Client: The target is Selenoprotein F from a flowering plant, possibly just one domain of it, and the binder is a nanobody.

Target sequence: MVADLVDDCRKCCTEDSDDSISKLVYSGAIIEVCMRKLVFYPEVVGFLEEDKDDFPYVESRYAYGSPPKLIMLDDKGEQKETIRIDNWKREHIRQFLTEKVKPAKSEA

Starting nanobody: QLQLVESGGGLVQAGGSMRLSCAASGSISGYFMGWHRQAPGKQRELVAAIIGGLIYYDDSVKGRFTISRDNTKNTVYLQMNSLKVEDTAVYYCARVDRSPSGKEYWGQGTQVTVSS

This is the structural model for those sequences.
Amino acid sequence: MVADLVDDCRKCCTEDSDDSISKLVYSGAIIEVCMRKLVFYPEVVGFLEEDKDDFPYVESRYAYGSPPKLIMLDDKGEQKETIRIDNWKREHIRQFLTEKVKPAKSEA
Amino acid sequence: QLQLVESGGGLVQAGGSMRLSCAASGSISGYFMGWHRQAPGKQRELVAAIIGGLIYYDDSVKGRFTISRDNTKNTVYLQMNSLKVEDTAVYYCARVDRSPSGKEYWGQGTQVTVSS
């Protein structure tokens, strides 16, 4: 009988799943890549070539040997989370940044 | 097997210009192509690179150097303007393959000497 597994998932999914999403809102990000390794990541290249300019709160950083990753920043510019994007599609990178990176509070 | 041959190096006065060429024996389209340099007693460093439409420059050369390519001639160029004594080095061209190993191909290098 596997009713306990189903009930556990159900309870978890219906009550608490939405709260964790609000904690992932960031003020900016750094996309860090190794230029040499980009031969293995054409989706990341496509994002950097065509889409990156749509995200002024996202900086690119080139670091030797670094796998492609997003370093998420809070309002104070502190690094909160690092996310590997090795297998991400170009559209997934766009969608994630659109949903999770909000502009800093407006300035006059 | 791929061969890369650099040319165009030599002696130039500070403030001058020089254009390096890297002729490949095979295709360069879609690959990482990079210019690296190594000064005496220093580690080799990436100066400029191109992959697809994406271009990278080291901060020390930004605004002075321009990487370009001609896929029909399988050649990558480095236009170096406003040269400084600090740019003195052996300049190497490299291609990185999309194979699982990421095999690197290097030229033998061309000497650039900038005199004051």
């Amino acid at each position: 009988m596997v009713a306990d597994l189903v009930d556990d998932c159900r309870k978890c999914c219906t009550e608490d799943s939405d709260d964790s999403i609000s904690k992932l809102v960031y003020s900016g990000a750094i996309i860090e890549v190794c230029m040499r390794k980009l031969v293995f990541y054409p989706e990341v290249v496509g994002f950097l070539e065509e889409d990156k300019d749509d995200f002024p709160y996202v900086e690119s950083r080139y670091a030797y040997g670094s796998p492609p990753k997003l370093i998420m920043l809070d309002d104070k510019g502190e690094q909160k989370e690092t996310i590997r994007i090795d297998n991400w599609k170009r559209e997934h990178i766009r969608q994630f940044l659109t949903e999770k990176v909000k502009p800093a509070k407006s300035e006059a | 097997q791929l061969q890369l041959v650099e040319s165009g190096g030599g002696l130039v006065q500070a403030g001058g210009s020089m254009r390096l060429s890297c002729a490949a024996s095979g295709s360069i389209s879609g690959y990482f192509m990079g210019w690296h340099r190594q000064a005496p007693g220093k580690q080799r460093e990436l100066v400029a690179a191109i992959i697809g439409g994406l271009i990278y420059y080291d901060d020390s050369v930004k605004g002075r150097f321009t990487i370009s390519r001609d896929n029909t001639k399988n050649t990558v160029y480095l236009q170096m303007n406003s040269l400084k004594v600090e740019d003195t080095a052996v300049y190497y061209c490299a291609r990185v393959d999309r194979s699982p190993s990421g095999k690197e191909y290097w030229g033998q290098g061309t000497q650039v000497t900038v005199s004051s």

What is the site like?

Consultant: It is mostly helical. The target offers hydrophobic Met35, Leu38, Val39, Phe40, Val45 and Leu48, charged Arg36, Glu49 and Glu50, and Tyr62 from a strand. Numbering is sequential along each chain, with no antibody scheme. All structures and binding changes here are computed predictions, unconfirmed by measurement.

Client: The first step is p.Gly53Arg in CDR2, where the glycine backbone hydrogen-bonds to target Glu49. Does it disrupt association?

Consultant: No, predicted association improves, and this becomes the current lead. Arg53 keeps that bond, packs against Glu49, bonds to its backbone and forms a salt bridge with target Glu50, though binder His36 loses its hydrogen bond to target Arg36. A long polar side chain probably suits this acidic patch.

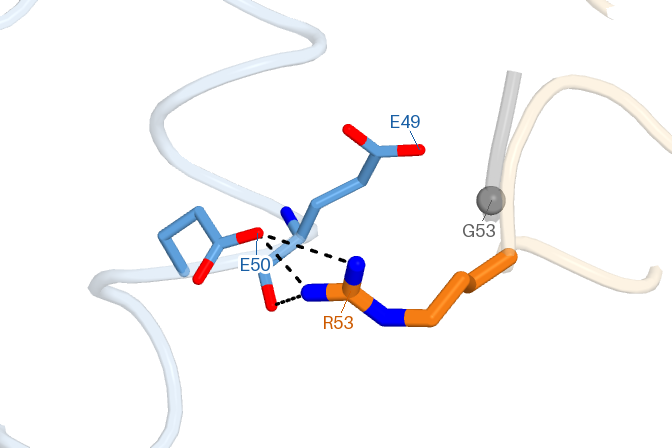
The mutation p.Gly53Arg by target Glu49 and Glu50, with the old side chain gray, the new one orange and target residues blue. These views use one predicted model apiece and draw its polar contacts as dashes; the discussion ignores those that don't recur across predictions.

Client: Binder Leu54 rests against target Leu48 and Glu49. Is p.Leu54Tyr tighter, looser or the same?

Consultant: Far looser, by prediction. No reliable bound arrangement emerges; perhaps the ring is too bulky for the space leucine fills.

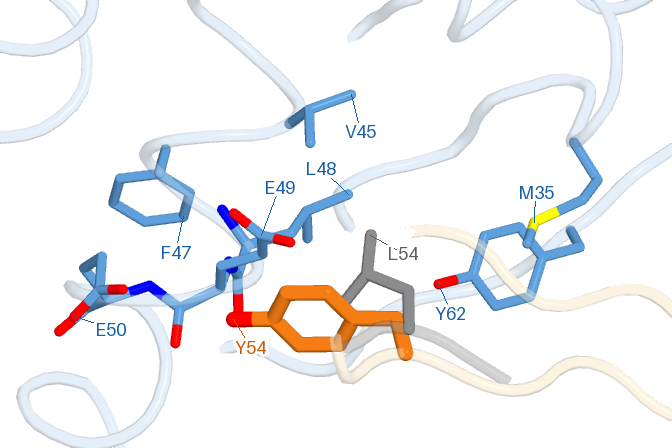
The p.Leu54Tyr variant overlaid on the earlier pose, near target Leu48, Glu49 and Tyr62.

Client: Binder Arg53 engages target Glu49 and Glu50. How does p.Arg53Tyr compare with the current lead?

Consultant: It is predicted to bind worse. Tyrosine keeps its backbone bond and packing with Glu49 but loses the other hydrogen bond and the salt bridge. A rigid ring may adapt poorly here.

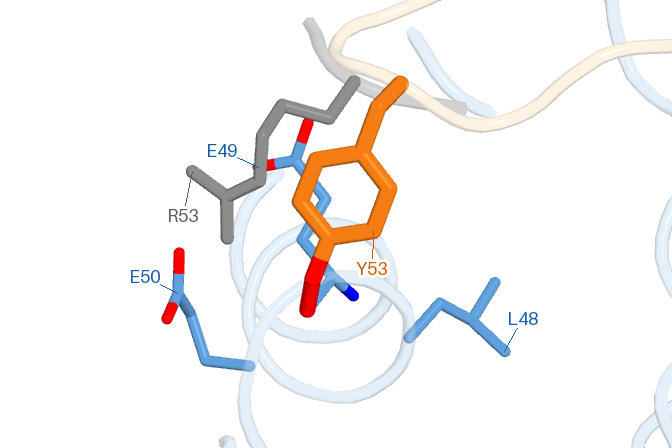
Target Leu48, Glu49 and Glu50 around p.Arg53Tyr.

Client: Does p.Arg53Gln, replacing that same arginine, disrupt association?

Consultant: No, modelled association is about the same, and Arg53 stays. Glutamine keeps the contacts tyrosine keeps, while binder Val96 gains packing against target Arg36. The salt bridge therefore looks dispensable, and flexibility and polarity may matter more than charge.

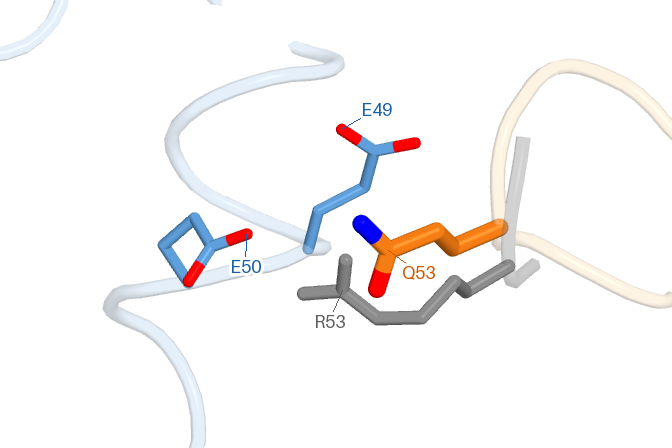
Target Glu49 and Glu50 beside p.Arg53Gln.

Client: In CDR3, Asp97 only grazes target Val39. What is the verdict on p.Asp97Ile?

Consultant: Much looser in the prediction, with no dependable placement of the binder. Target contacts don't explain this; the aspartate may help shape the loop.

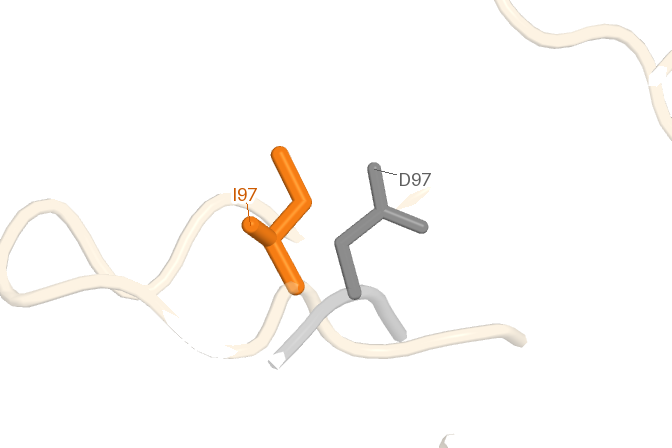
The mutation p.Asp97Ile, with no target residue near enough to draw.

Client: Ile51 in CDR2 lies against target Met35, Leu38 and Val39. How does the binder fare after p.Ile51Thr?

Consultant: It is expected to bind worse than the current lead. Threonine only brushes target Met35, Leu38 and Glu49, and is probably too small and polar to cover this hydrophobic patch.

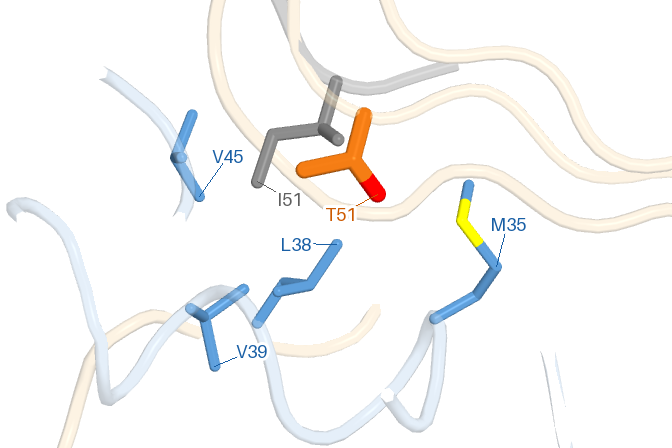
Target Met35, Leu38, Val39 and Val45 around p.Ile51Thr.

Client: Binder Ala49 sits against target Met35. Does p.Ala49Leu disrupt association?

Consultant: Yes, severely, according to the prediction, which yields no convincing complex. There may be room for little more than alanine's methyl group.

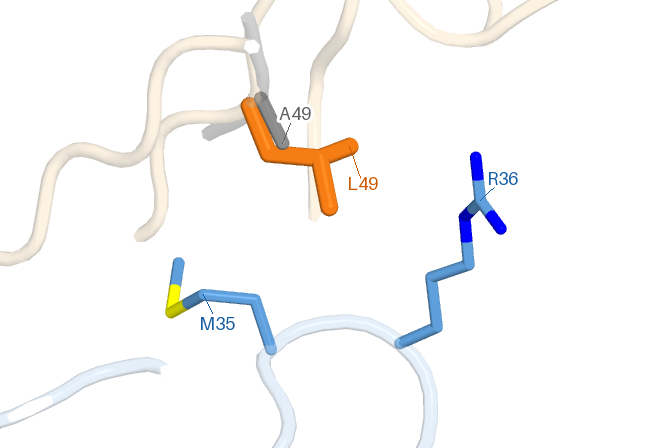
Target Met35 and Arg36 beside p.Ala49Leu.

Client: Arg98 in CDR3 has only a glancing contact with target Val39. Is p.Arg98Leu tighter, looser or the same?

Consultant: About the same, as computed, so it is not kept. Leucine packs against Val39, and binder Val96 against target Arg36, but added contact need not bring an advantage.

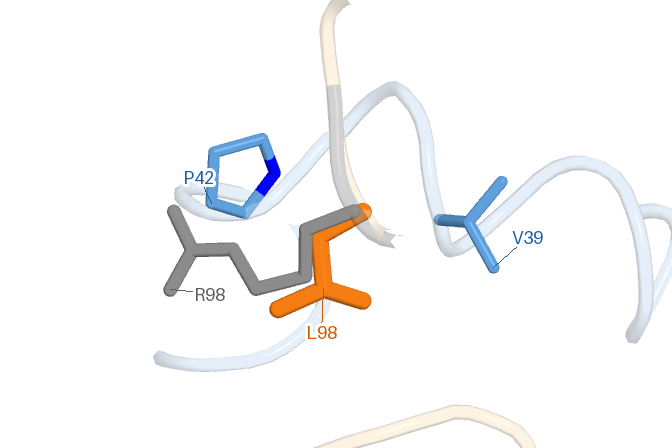
Target Val39 and Pro42 beside p.Arg98Leu.

Client: Back to binder Asp97, at the fringe of target Val39. How does p.Asp97Thr compare with the current lead?

Consultant: Predicted binding is far worse, with no trustworthy pose. Polar threonine does not substitute any more than isoleucine does, so the loop may need the carboxylate or dislike branching close to the backbone.

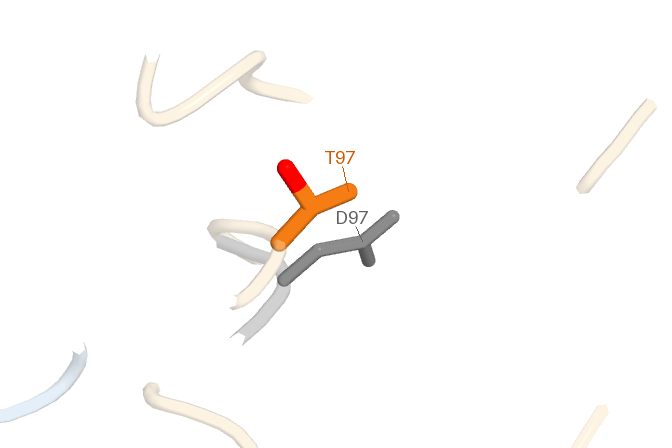
The mutation p.Asp97Thr, with no target residue within drawing range.

Client: Tyr56 in CDR2 leans on target Met35 and Tyr62. Does p.Tyr56Ser disrupt association?

Consultant: No, predicted association is essentially unaffected. Serine meets both residues too, suggesting the ring is not essential. The current lead retains tyrosine.

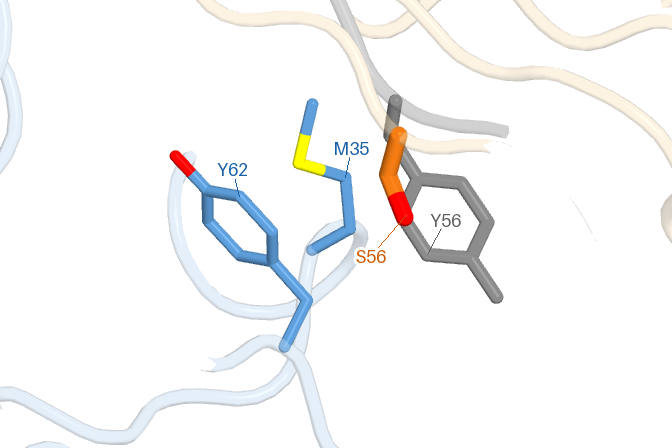
Target Met35 and Tyr62 beside p.Tyr56Ser.

Client: Gly102 in CDR3 just reaches target Phe40. Your verdict on p.Gly102Pro?

Consultant: Far looser, as modelled, and the binder's position is uncertain. Proline restricts the backbone and may forbid a loop shape that glycine allows.

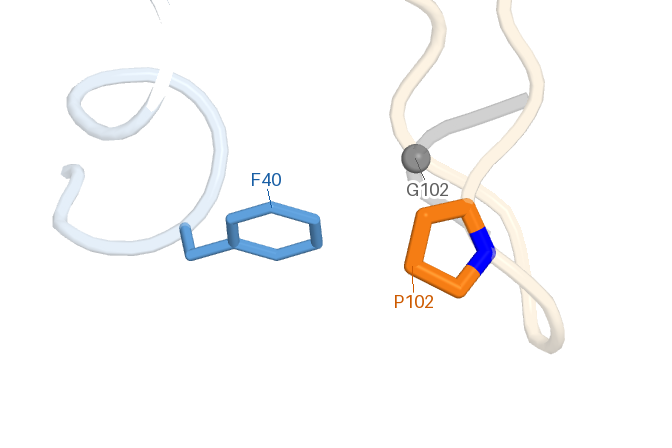
The p.Gly102Pro variant overlaid on the earlier pose, near target Phe40.

Client: How does the binder compare after p.Ala49Tyr, which replaces the alanine against target Met35?

Consultant: It is predicted to bind far worse, without a credible pose. An aliphatic and an aromatic replacement now fare alike, which points to a size limit.

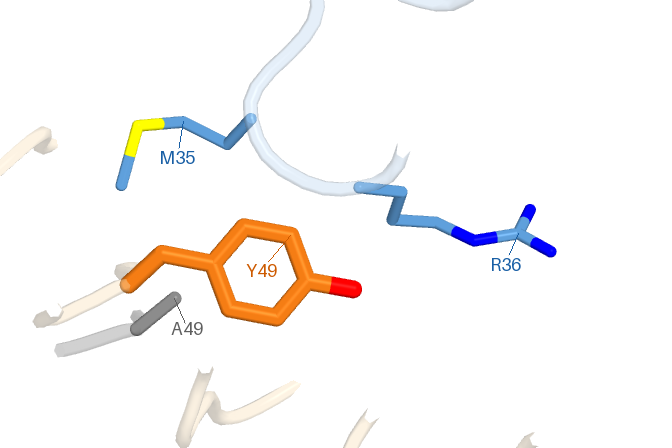
Target Met35 and Arg36 beside p.Ala49Tyr.

Client: Phe32 in CDR1 presses against target Met35 and Arg36. Does p.Phe32Asp disrupt association?

Consultant: Yes, predicted association suffers greatly, and no clear complex results. An acid near arginine might seem attractive, but it probably cannot replace the ring's broad nonpolar surface.

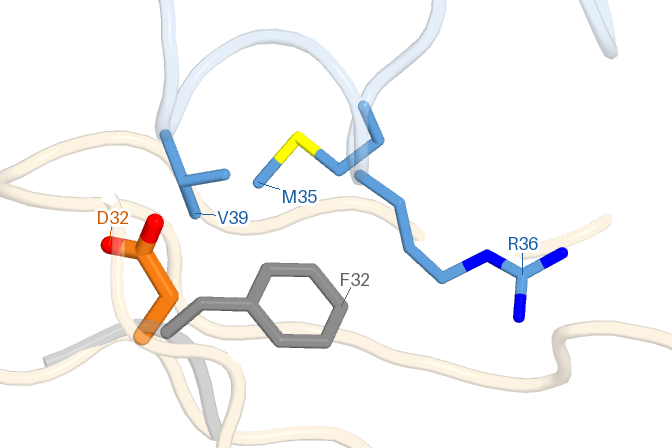
The p.Phe32Asp variant overlaid on the earlier pose, near target Met35, Arg36 and Val39.

Client: And p.Phe32Met, replacing that same ring: tighter, looser or the same?

Consultant: Looser, by prediction. Methionine holds on to target Arg36 but loses Met35, while binder Leu54 gains contact with target Val45. A flexible hydrophobic chain seems only a partial substitute for the ring.

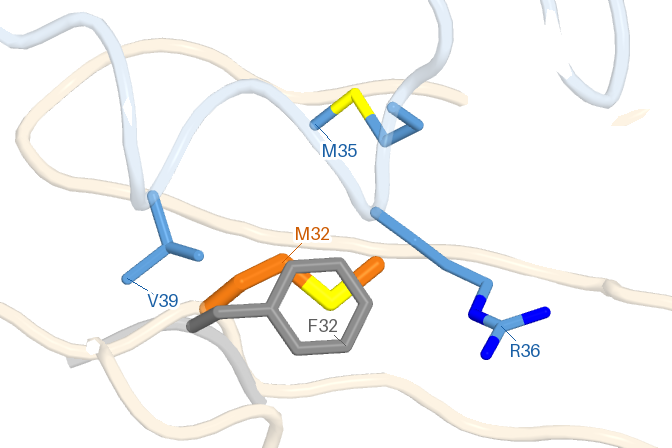
Target Met35, Arg36 and Val39 around p.Phe32Met.

Client: Binder Arg98 skims target Val39. How does p.Arg98Asn compare with the current lead?

Consultant: It is expected to bind comparably, so arginine stays. Asparagine packs against Val39 as leucine does, and the position appears tolerant of quite different chemistries.

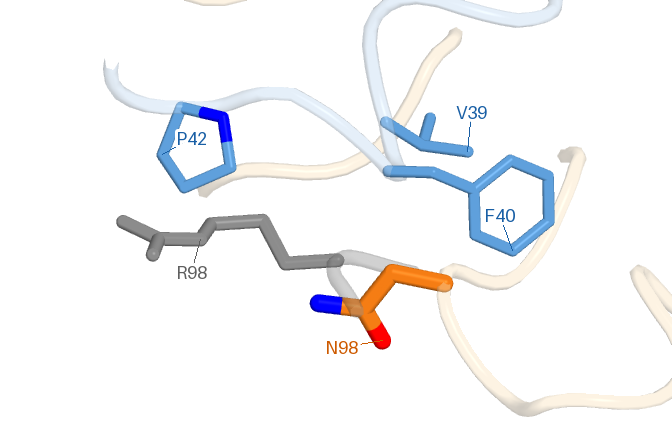
Target Val39, Phe40 and Pro42 around p.Arg98Asn.

Client: Binder Ile51 covers target Met35, Leu38 and Val39. Does p.Ile51Asp disrupt association?

Consultant: Yes, the predicted loss is large, leaving no reliable pose. Burying a charge against those nonpolar side chains is likely to cost more than placing threonine there.

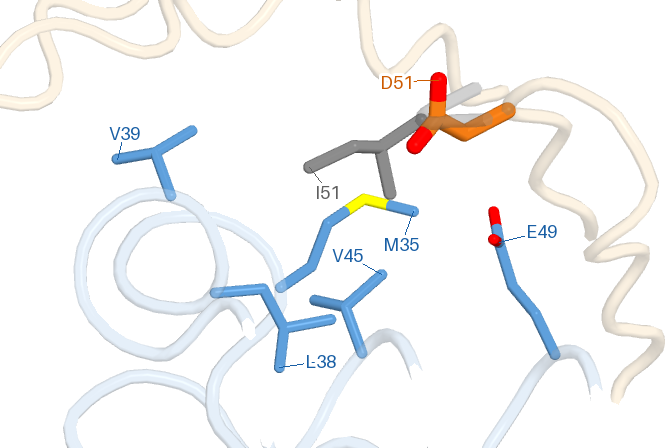
Target Met35, Leu38, Val39, Val45 and Glu49 around p.Ile51Asp.

Client: Val96 in CDR3 contacts target Val39. What is the verdict on p.Val96Ile?

Consultant: Tighter in the prediction, so it joins Arg53 in the current lead. Isoleucine reaches both target Val39 and Arg36, and binder His36 regains its hydrogen bond to that arginine. The extra carbon plausibly fills a gap and steadies Arg36.

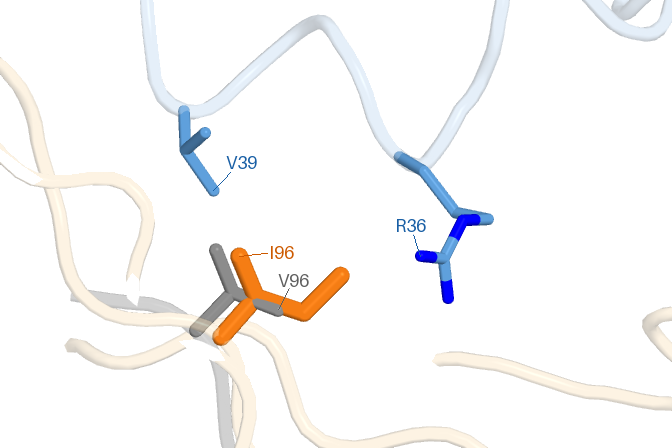
Target Arg36 and Val39 beside p.Val96Ile.

Client: Binder Gly102 hardly meets target Phe40. How does p.Gly102Thr compare with this new lead?

Consultant: Computed binding is worse. Threonine packs against Phe40, but binder Ser99 loses both its own Phe40 contact and its backbone hydrogen bond with target Val39. Together with the proline result, this suggests the loop's fit depends on glycine.

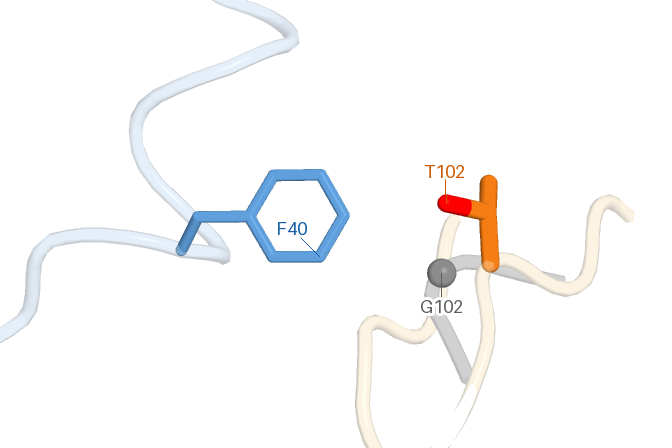
Target Phe40 beside p.Gly102Thr.

Client: Does p.Ile51Leu, replacing the isoleucine against target Met35, Leu38 and Val39, disrupt association?

Consultant: No, association is predicted to strengthen, and the mutation is kept. Leucine packs only against Leu38, so the contacts alone don't explain the gain. Its different branching may fit more comfortably while keeping the position hydrophobic.

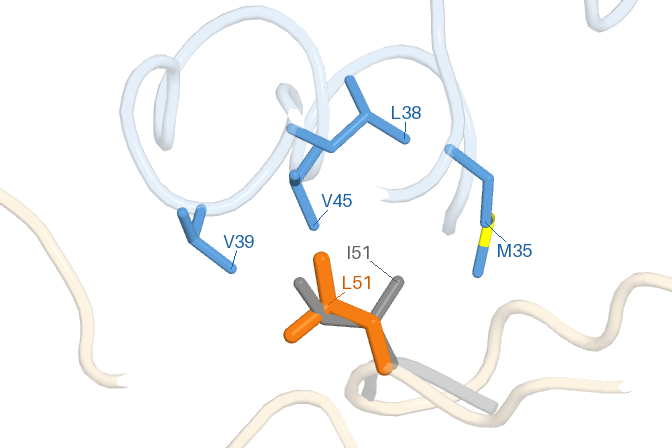
Target Met35, Leu38, Val39 and Val45 around p.Ile51Leu.

Client: Which design comes out best overall?

Consultant: The one carrying p.Ile51Leu, p.Gly53Arg and p.Val96Ile. It is predicted to bind far better than the starting nanobody, with a confidently modelled interface.

Final sequence: QLQLVESGGGLVQAGGSMRLSCAASGSISGYFMGWHRQAPGKQRELVAAILGRLIYYDDSVKGRFTISRDNTKNTVYLQMNSLKVEDTAVYYCARIDRSPSGKEYWGQGTQVTVSS

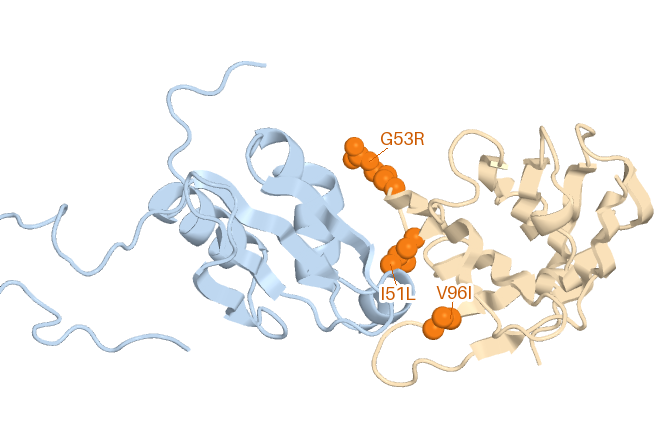
The whole final complex, with the target pale blue, the binder pale orange and side chains that differ from the start as orange spheres.

Client: So what does this target want from a binder?

Consultant: The predictions favor closely fitted hydrophobic cover over target Met35, Leu38, Val39 and the stem of Arg36. On the binder, that means an aromatic Phe32, a small Ala49, leucine at 51 and isoleucine at 96, with Leu54 against target Leu48 and Glu49. At binder position 53 they favor a long, flexible polar residue, arginine or glutamine, beside the target's acidic pair.

Target Arg36 also takes a hydrogen bond from binder His36, a salt bridge from Glu104 and packing from framework Leu46, while binder Ser99 pairs its backbone with target Val39 and touches Phe40. No step varies those four binder residues, so their importance is inferred from structure alone.

Binder positions 56 and 98 tolerate the replacements tried. The predictions argue against bulk at 49, tyrosine at 53 or 54, an acid at 32, and small polar or acidic residues at 51. They also favor keeping Asp97 and Gly102, which scarcely meet the target but may hold CDR3 in the shape that does.